Engineer: The target is Methyltransferase type 11 from Metallosphaera, possibly one domain of it. Here are both starting sequences.

Target: MPTYYPVKRMGITLDEQNFILKRLIQFKTEGDVLDIGSGNSLIPIQLSKAWNKKIIAADIWDEFPIELAKRNADEEKASVDFIRIERPNLKLPFPESSFSFIYSIMFVYNLRKNEREALFSEIHRVLKEGGSFLLVDPVIVRKERKELKGFTETLYREENALFYYLAKKVNRPS

Starting binder: MSLKERIVESFREEAKRKKGREVSFLKIQEENGFKFDPDKSTEEEKKMLRELLFEFRQIKKEARKQ

Co-folded model of the target and the binder:
């Protein structure tokens, strides 16, 4: 049975997920990891297995059913915890400085500006000092990355109509 | 020919001419008048963006197999 069988209205194909997975797998980190916009959860499931680490998968779950994502993790015997986040504030139910690495793939481009600002603020809050955030979205919206405050770019790349923006958390006075 | 079809055809022509070398997703879409704005986009425009991303990648992959 295909564990990652796409349902209608998923914003990303399995081929695209695998392409991105190959880029992500080399960014192994020692601390806790959060996936934002998890969908069918191919990426957090495969990273959890590759890194031998629990990953937290967060989504709105309006385009892919959370129960099917949980089933995918169970069938793969992967250590993934699932949480629901809510528009428009997209609050992350974690304390400040909880994660060493956070990534969001093909999710943020679906948000309005106020929602992106809220989410980026929450990402900054829950990242540890020196922690990293990876944003991957279509190049056509690459300007959205400039809305991140309190980060320093460590990598920027465009490939296959996606941009990859990796940034490290820094504290900035308001 | 629909906007999507014009853009996809433009991808094909550029990919053939460049044999899979870097084809500009942004430039071809702008030349055909498609401009995706995440703050104003309709569900139809979001669907079109996803379909164009898929077609773009398939066309590039096929052009590199030559």

Analyst: Every structure and every binding outcome we discuss comes from a structure prediction model, not from an experiment.

Engineer: The first variant carries L49→Y and K61→H, both in the binder's helix 3. What happens?

Analyst: The pair is predicted to be strongly harmful, so the parent stays. L49 lies against the target's Y109, P138 and I140, while K61 forms a salt bridge with the target's D15. With both mutations, the model can't place the binder dependably, so no new contacts can be read. Tyrosine's larger ring may not suit L49's space, but K61→H could share the blame.

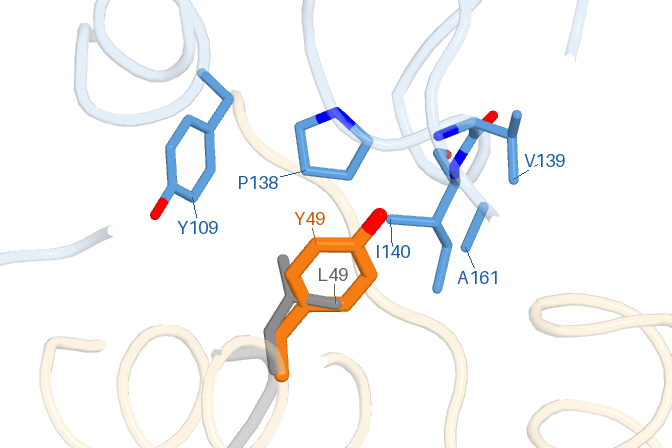
L49→Y in the binder, new side chain orange and old one gray, modelled onto the earlier pose, with the target's Y109, P138, V139, I140 and A161 in blue. In every panel, a dashed line is a polar contact in that particular model; the text goes by what most predictions agree on, which may be fewer bonds.

Engineer: Next, V23→I in a loop and R57→Q in helix 3. Does the interface hold?

Analyst: It does, and the variant is expected to help by a large margin, so both mutations are carried forward. Residue 23 has no steady target contact before or after. R57 has a salt bridge with the target's E16 and a side-chain hydrogen bond to the backbone of N160. Q57 gives up the salt bridge, keeps the N160 bond and adds one to the backbone of T13. Perhaps an uncharged, polar side chain suits this spot better, though the two mutations aren't separated.

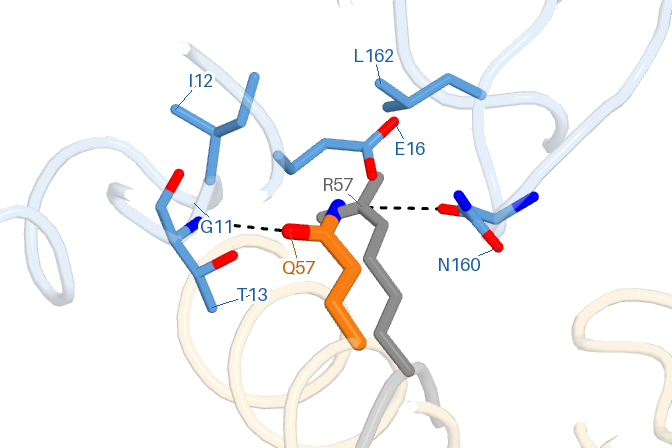
R57→Q in the binder, with the target's G11, I12, T13, E16, N160 and L162.

Engineer: Now L53→Y and F56→L, again in helix 3. One side chain gains a ring and the other loses one.

Analyst: This variant is expected to hurt badly, and the parent is kept. L53 sits against the target's G11, P138 and A161; F56 covers N160 and A161. The model loses its grip on the placement once both change. A plausible reason is that the two side chains no longer match their neighbors in size, but the variant can't say which matters more.

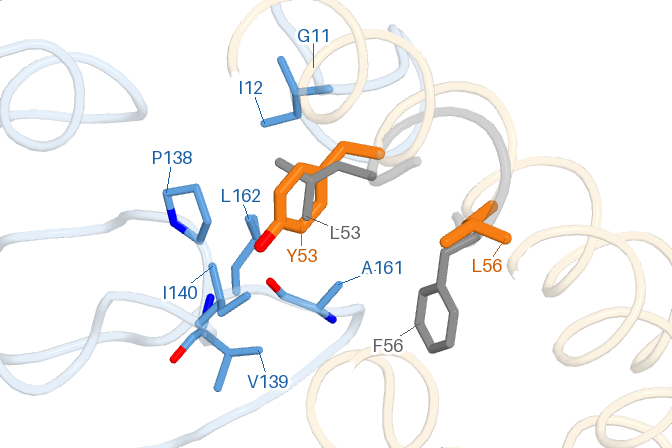
L53→Y and F56→L in the binder, modelled onto the earlier pose, with the target's G11, I12, P138, V139, I140, A161 and L162.

Engineer: What about K46→R with E51→D? Both keep their charge.

Analyst: Together they are predicted to be helpful, and both join the parent. K46 hydrogen-bonds to the backbone of the target's N110; R46 rests against N110 instead, still near the like-charged R112. E51 touches the target's K8, and D51 loses that contact. E55's salt bridge with K8 goes too. On paper these are mostly losses, so the contacts don't explain the gain.

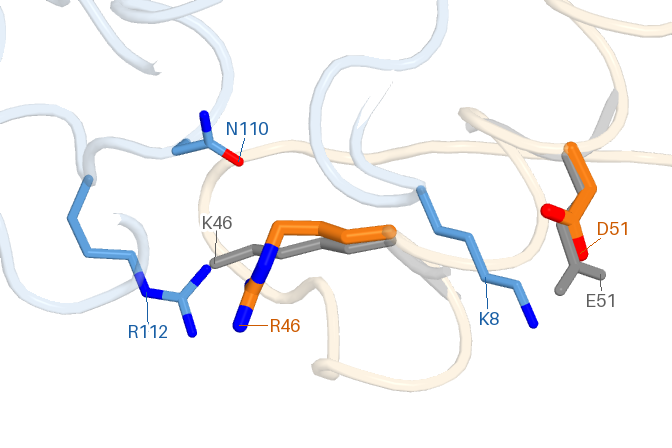
K46→R and E51→D in the binder, with the target's K8, N110 and R112.

Engineer: The next variant has Q29→D in helix 2 and R50→E in helix 3. Does the added negative charge matter?

Analyst: The variant is predicted to be severely harmful, and neither mutation is kept. Q29 touches the target's I140. R50 hydrogen-bonds to the backbone of R9 and lies along R9, M10 and G11, despite the like charge of R9. A glutamate there might have been expected to attract R9, yet the predicted placement becomes unreliable. The loss of R50's reach may be part of it, with Q29→D a possible contributor.

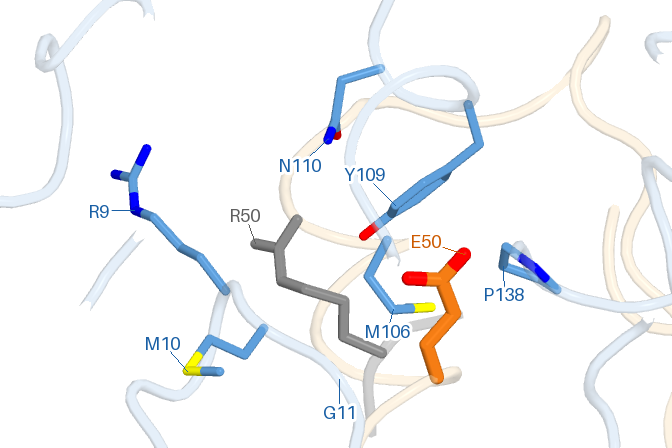
R50→E in the binder, modelled onto the earlier pose, with the target's R9, M10, G11, M106, Y109, N110 and P138.

Engineer: Consider E22→D in a loop, L26→T in helix 2 and Q58→E in helix 3.

Analyst: This trio is predicted to be harmless, about level with the parent, which stays unchanged. Residue 22 has no steady target contact. L26 covers the target's V139 and I140, whereas the smaller T26 keeps only I140. E58 still touches T13, as Q58 does. Nearby, L53 swaps P138 for I12 and M106, so losses and gains may roughly cancel.

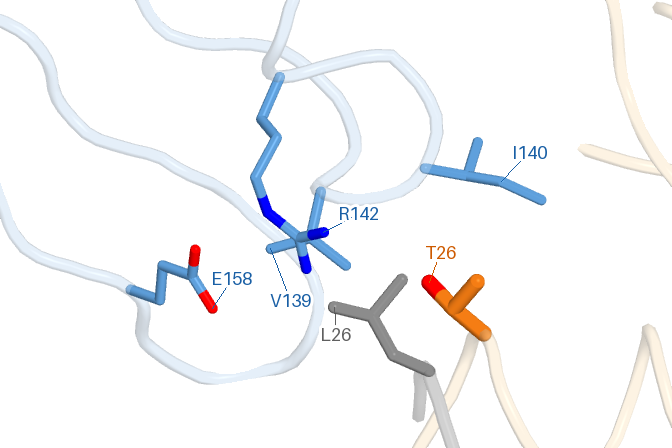
L26→T in the binder, with the target's V139, I140, R142 and E158.

Engineer: And F25→H in helix 2 with D39→A in a loop?

Analyst: That combination is expected to hurt severely, so it is dropped. F25 lies against the target's V139 and A161. D39 makes a salt bridge with R116 and hydrogen-bonds to the backbone of K113. Alanine can do neither, and histidine is a more polar partner for V139 and A161. Either loss could account for the unreliable placement; the variant doesn't separate them.

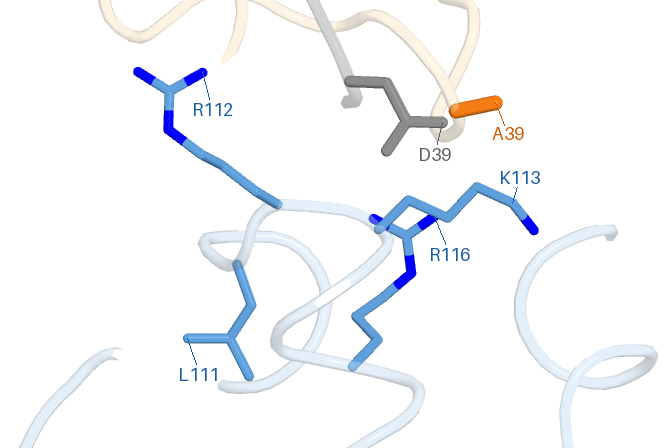
D39→A in the binder, with the target's L111, R112, K113 and R116.

Engineer: Next come E13→K in helix 1, E22→D again, and K60→L in helix 3.

Analyst: These three are predicted to be helpful, and all enter the parent. Residues 13 and 22 have no steady contact with the target. K60 hydrogen-bonds to the target's N160; L60 merely rests against it, while the binder's R64 now makes a hydrogen bond to N160. That handover may cover the loss at 60, but the contacts don't show which mutation brings the gain.

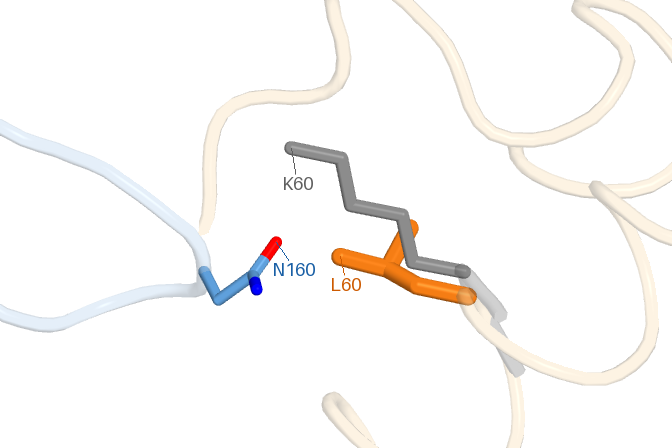
K60→L in the binder, with the target's N160.

Engineer: Suppose Q57 goes back to arginine, alongside K61→S.

Analyst: The variant is expected to be far worse, and the parent keeps Q57 and K61. R57 touches the target's E16 but loses Q57's hydrogen bonds to the backbones of T13 and N160. S61 keeps a hydrogen bond to D15, not K61's salt bridge. Loss of the opposite charge facing D15 is one likely cost. The result also agrees with the earlier gain from R57→Q, without isolating it.

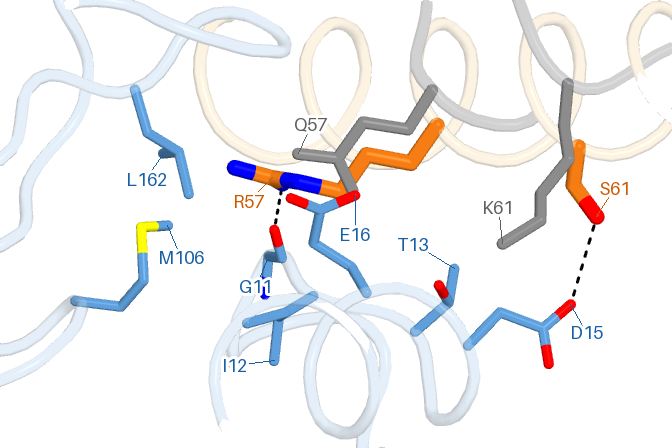
Q57→R and K61→S in the binder, with the target's G11, I12, T13, D15, E16, M106 and L162.

Engineer: Then L26→E in helix 2, with E45→D and F56→Y in helix 3. Could E26 reach a positive residue?

Analyst: It does, but the variant is still predicted to be harmful, and the parent stands. E26 gains a salt bridge with the target's R142 while losing L26's contact with V139. Y56 keeps A161 but not N160, and residue 45 has no steady target contact. The new salt bridge evidently doesn't make up for the rest; tyrosine's added polarity at 56 may be a cost.

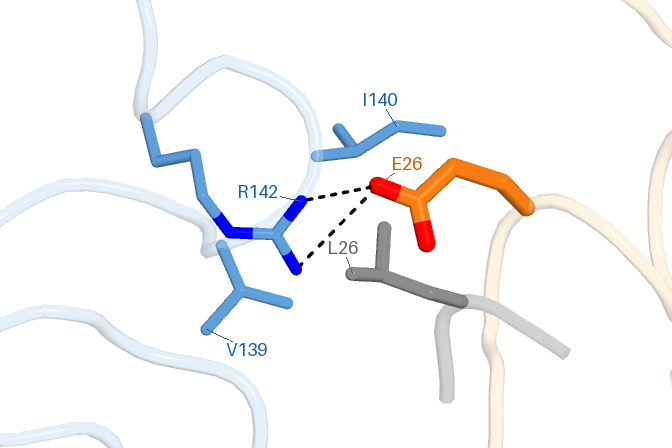
L26→E in the binder, with the target's V139, I140 and R142.

Engineer: What if L53→N is paired with K61→R?

Analyst: The pair is predicted to be strongly harmful and isn't adopted. R61 keeps K61's contacts with the target's D15, including the salt bridge. N53, however, trades L53's contacts with P138 and A161 for a hydrogen bond to the backbone of G11. That points toward the lost greasy contact at 53, though D39 also loses its hydrogen bond to K113's backbone.

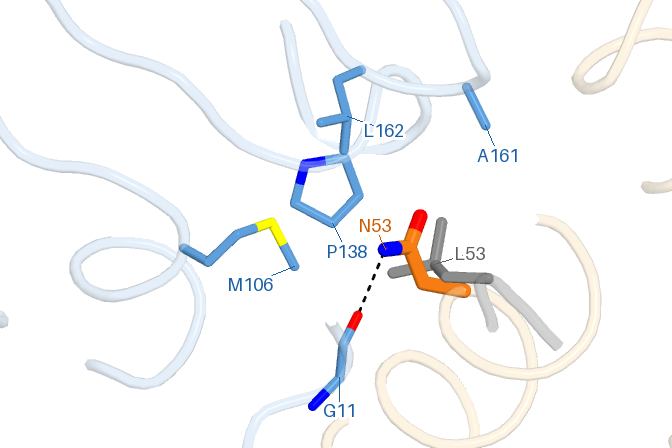
L53→N in the binder, with the target's G11, M106, P138, A161 and L162.

Engineer: Now L53→N again, but with Q57→K.

Analyst: Again the variant is expected to hurt badly, and the parent is unchanged. This time the model doesn't settle on a placement at all. Q57 touches the target's I12 and E16 and hydrogen-bonds to the backbones of T13 and N160. L53→N has now failed with two different partners, which strengthens the case for a nonpolar side chain at 53, without clearing Q57→K.

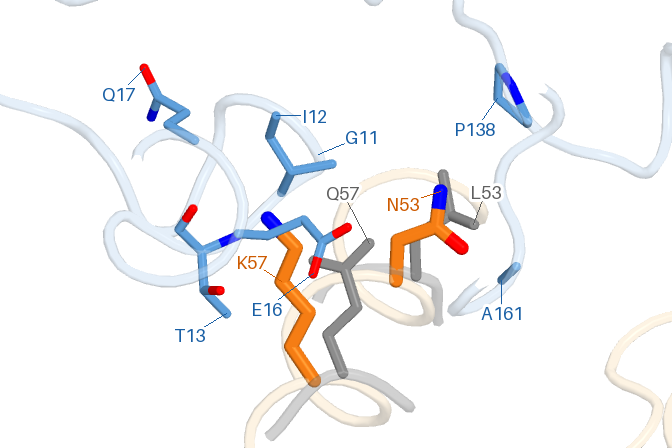
L53→N and Q57→K in the binder, modelled onto the earlier pose, with the target's G11, I12, T13, E16, Q17, P138 and A161.

Engineer: How does F34→D in a loop fare with K61→I?

Analyst: Very poorly: the two are predicted to be highly harmful together, and the parent is retained. F34 has only a marginal contact with the target's I140, but K61 holds D15 through a salt bridge. Isoleucine has no charge to offer D15, a likely part of the cost. The model gives no dependable placement, so F34→D can't be judged separately.

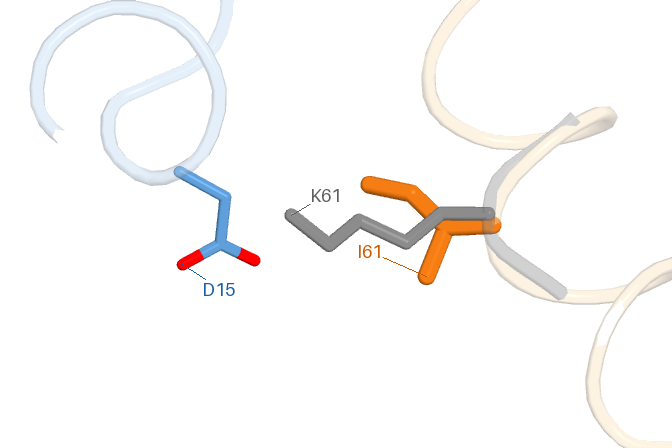
K61→I in the binder, modelled onto the earlier pose, with the target's D15.

Engineer: L26→T and Q58→E return, now with Q29→L in helix 2.

Analyst: This combination is expected to help, and all three mutations are carried forward. T26 again keeps the target's I140 and gives up V139. L29 has the same slight contact with I140 as Q29. E58 still touches T13, though it now sits near the like-charged D15. Since L26→T and Q58→E were roughly neutral earlier, Q29→L is a candidate for the gain, but the parent has changed since then and the contacts don't settle it.

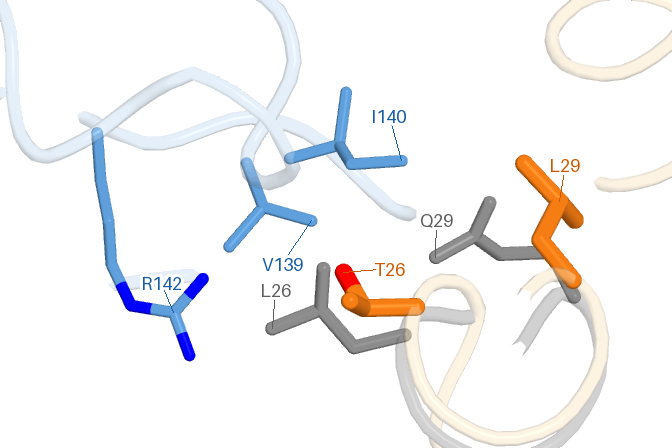
L26→T and Q29→L in the binder, with the target's V139, I140 and R142.

Engineer: What does P38→W in the loop do, with K61→H?

Analyst: The variant is predicted to be greatly harmful, so P38 and K61 remain. P38 touches the target's V141 and its backbone hydrogen-bonds to R112. W38 finds new partners in Y109, R116 and E144, but that backbone bond is gone, and neighboring D39 loses K113. H61 still touches D15 without K61's salt bridge. The bulky tryptophan probably disturbs the loop.

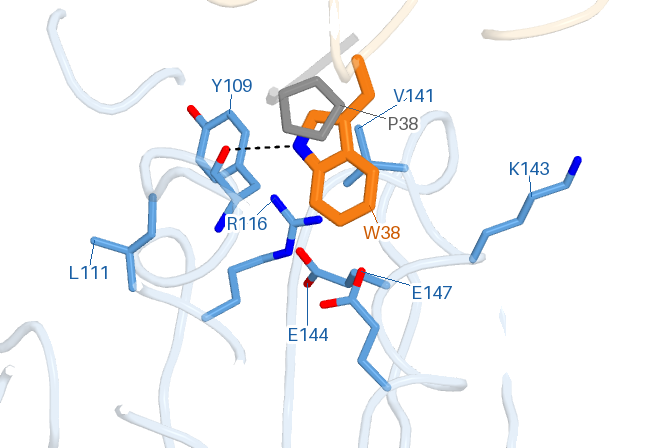
P38→W in the binder, with the target's Y109, L111, R116, V141, K143, E144 and E147.

Engineer: Next, R50→G and R64→K, both in helix 3.

Analyst: They are expected to hurt, and the parent is kept. R50 hydrogen-bonds to the backbone of the target's R9 and covers R9, M10 and G11; G50, with no side chain to speak of, leaves only faint contact. K64 also loses R64's hydrogen bond to N160. Both changes weaken contacts, so the cost can't be divided.

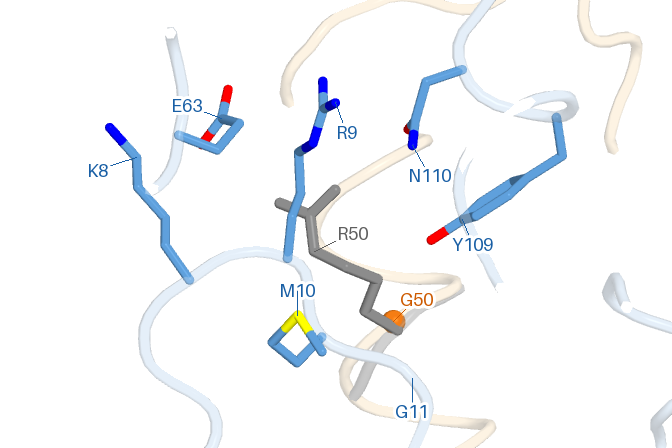
R50→G in the binder, with the target's K8, R9, M10, G11, E63, Y109 and N110.

Engineer: And D39→E with K40→M? The acid is kept, just longer.

Analyst: Even so, the variant is predicted to be harmful, and D39 and K40 stay. E39 retains the salt bridge with the target's R116 and the hydrogen bond to K113's backbone, and it also touches R112. M40, like K40, has only slight contact with R112. The listed contacts don't explain the loss; the extra length at 39 may fit less well.

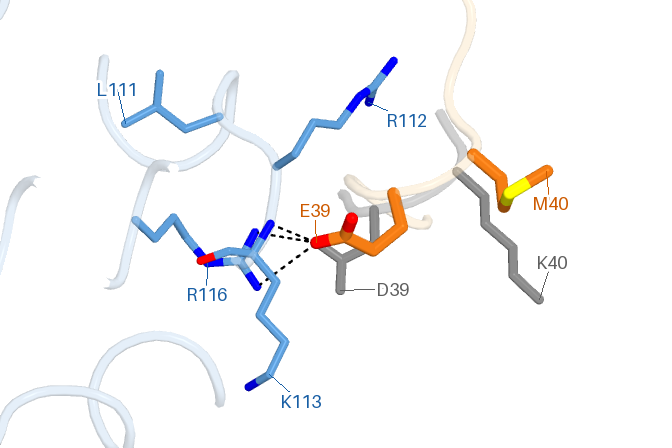
D39→E and K40→M in the binder, with the target's L111, R112, K113 and R116.

Engineer: R46→E would put a negative charge near R112. It comes with L49→F.

Analyst: The attraction doesn't rescue it: the variant is expected to be far worse, and the parent remains. R46 rests against the target's N110, and L49 against Y109, P138 and I140. Neither new side chain has a dependable placement. Phenylalanine, like the tyrosine tried earlier at 49, is bulkier than leucine, which may be a problem, but R46→E could matter as well.

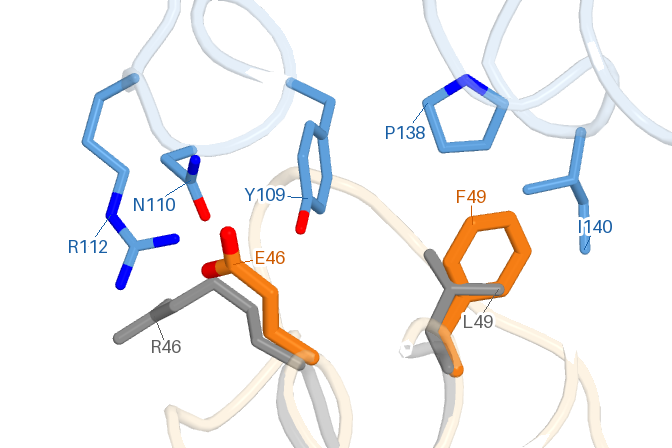
R46→E and L49→F in the binder, modelled onto the earlier pose, with the target's Y109, N110, R112, P138 and I140.

Engineer: What of D39→Y, L49→W and F54→D together?

Analyst: The trio is predicted to be severely harmful, and none is adopted. The binder shifts to a different pose. Y39 leaves the target's K113 and R116 for E158; W49 keeps P138 and I140 but swaps Y109 for M10; D54 loses F54's contact with T13. Losing the acid at 39 probably matters, though three changes at once can't be untangled.

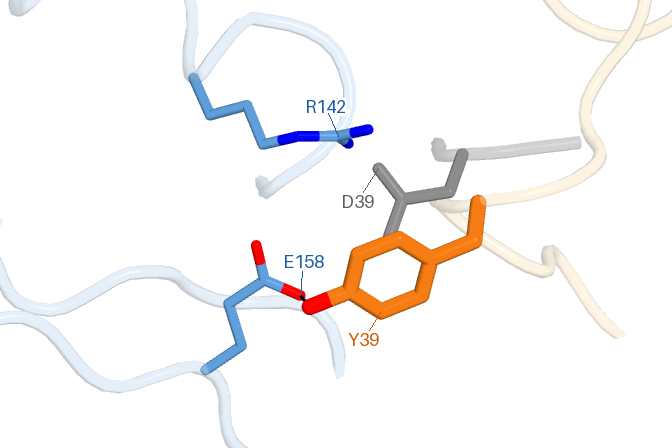
D39→Y in the binder, with the old binder laid onto the new pose and the target's R142 and E158.

Engineer: So which design is the overall best?

Analyst: The parent carried since Q29→L joined it. It has E13→K, E22→D, V23→I, L26→T, Q29→L, K46→R, E51→D, R57→Q, Q58→E and K60→L, and is predicted to be far better than the start.

Final binder: MSLKERIVESFRKEAKRKKGRDISFTKILEENGFKFDPDKSTEEERKMLRDLLFEFQEILKEARKQ

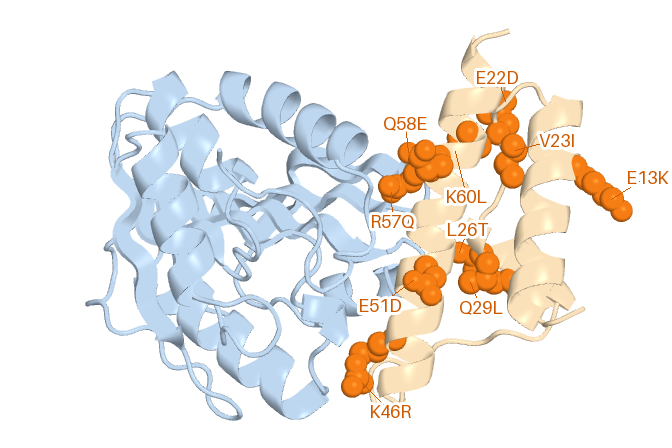
The whole final complex, target pale blue and binder pale orange, with side chains that differ from the start shown as orange spheres.

Engineer: What does this target want from a binder?

Analyst: The predictions favor a greasy core flanked by well-placed charges. F25, L49, L53 and F56 meet the target's Y109, P138, V139, I140 and A161. Leucine is favored at 49 over the larger aromatics, and at 53 over tyrosine or asparagine; F25 and F56 also look best left alone. Position 26 tolerates threonine, while glutamate there came with a loss.

Around that core, K61 should stay positive to face D15. Arginine keeps that contact, and its one failure came alongside L53→N, so it remains open. D39 serves R116 and K113, and even glutamate is doubtful there. R50 should keep its reach to R9, M10 and G11. At 57, uncharged glutamine is favored over arginine or lysine, and P38 is best kept in its loop.

The things to avoid are polar swaps in the core, oversized rings at 49, and trusting a new salt bridge to repay lost contacts. Most mutations were tried in company, so these are leanings rather than proofs, and whether the design truly binds is unknown.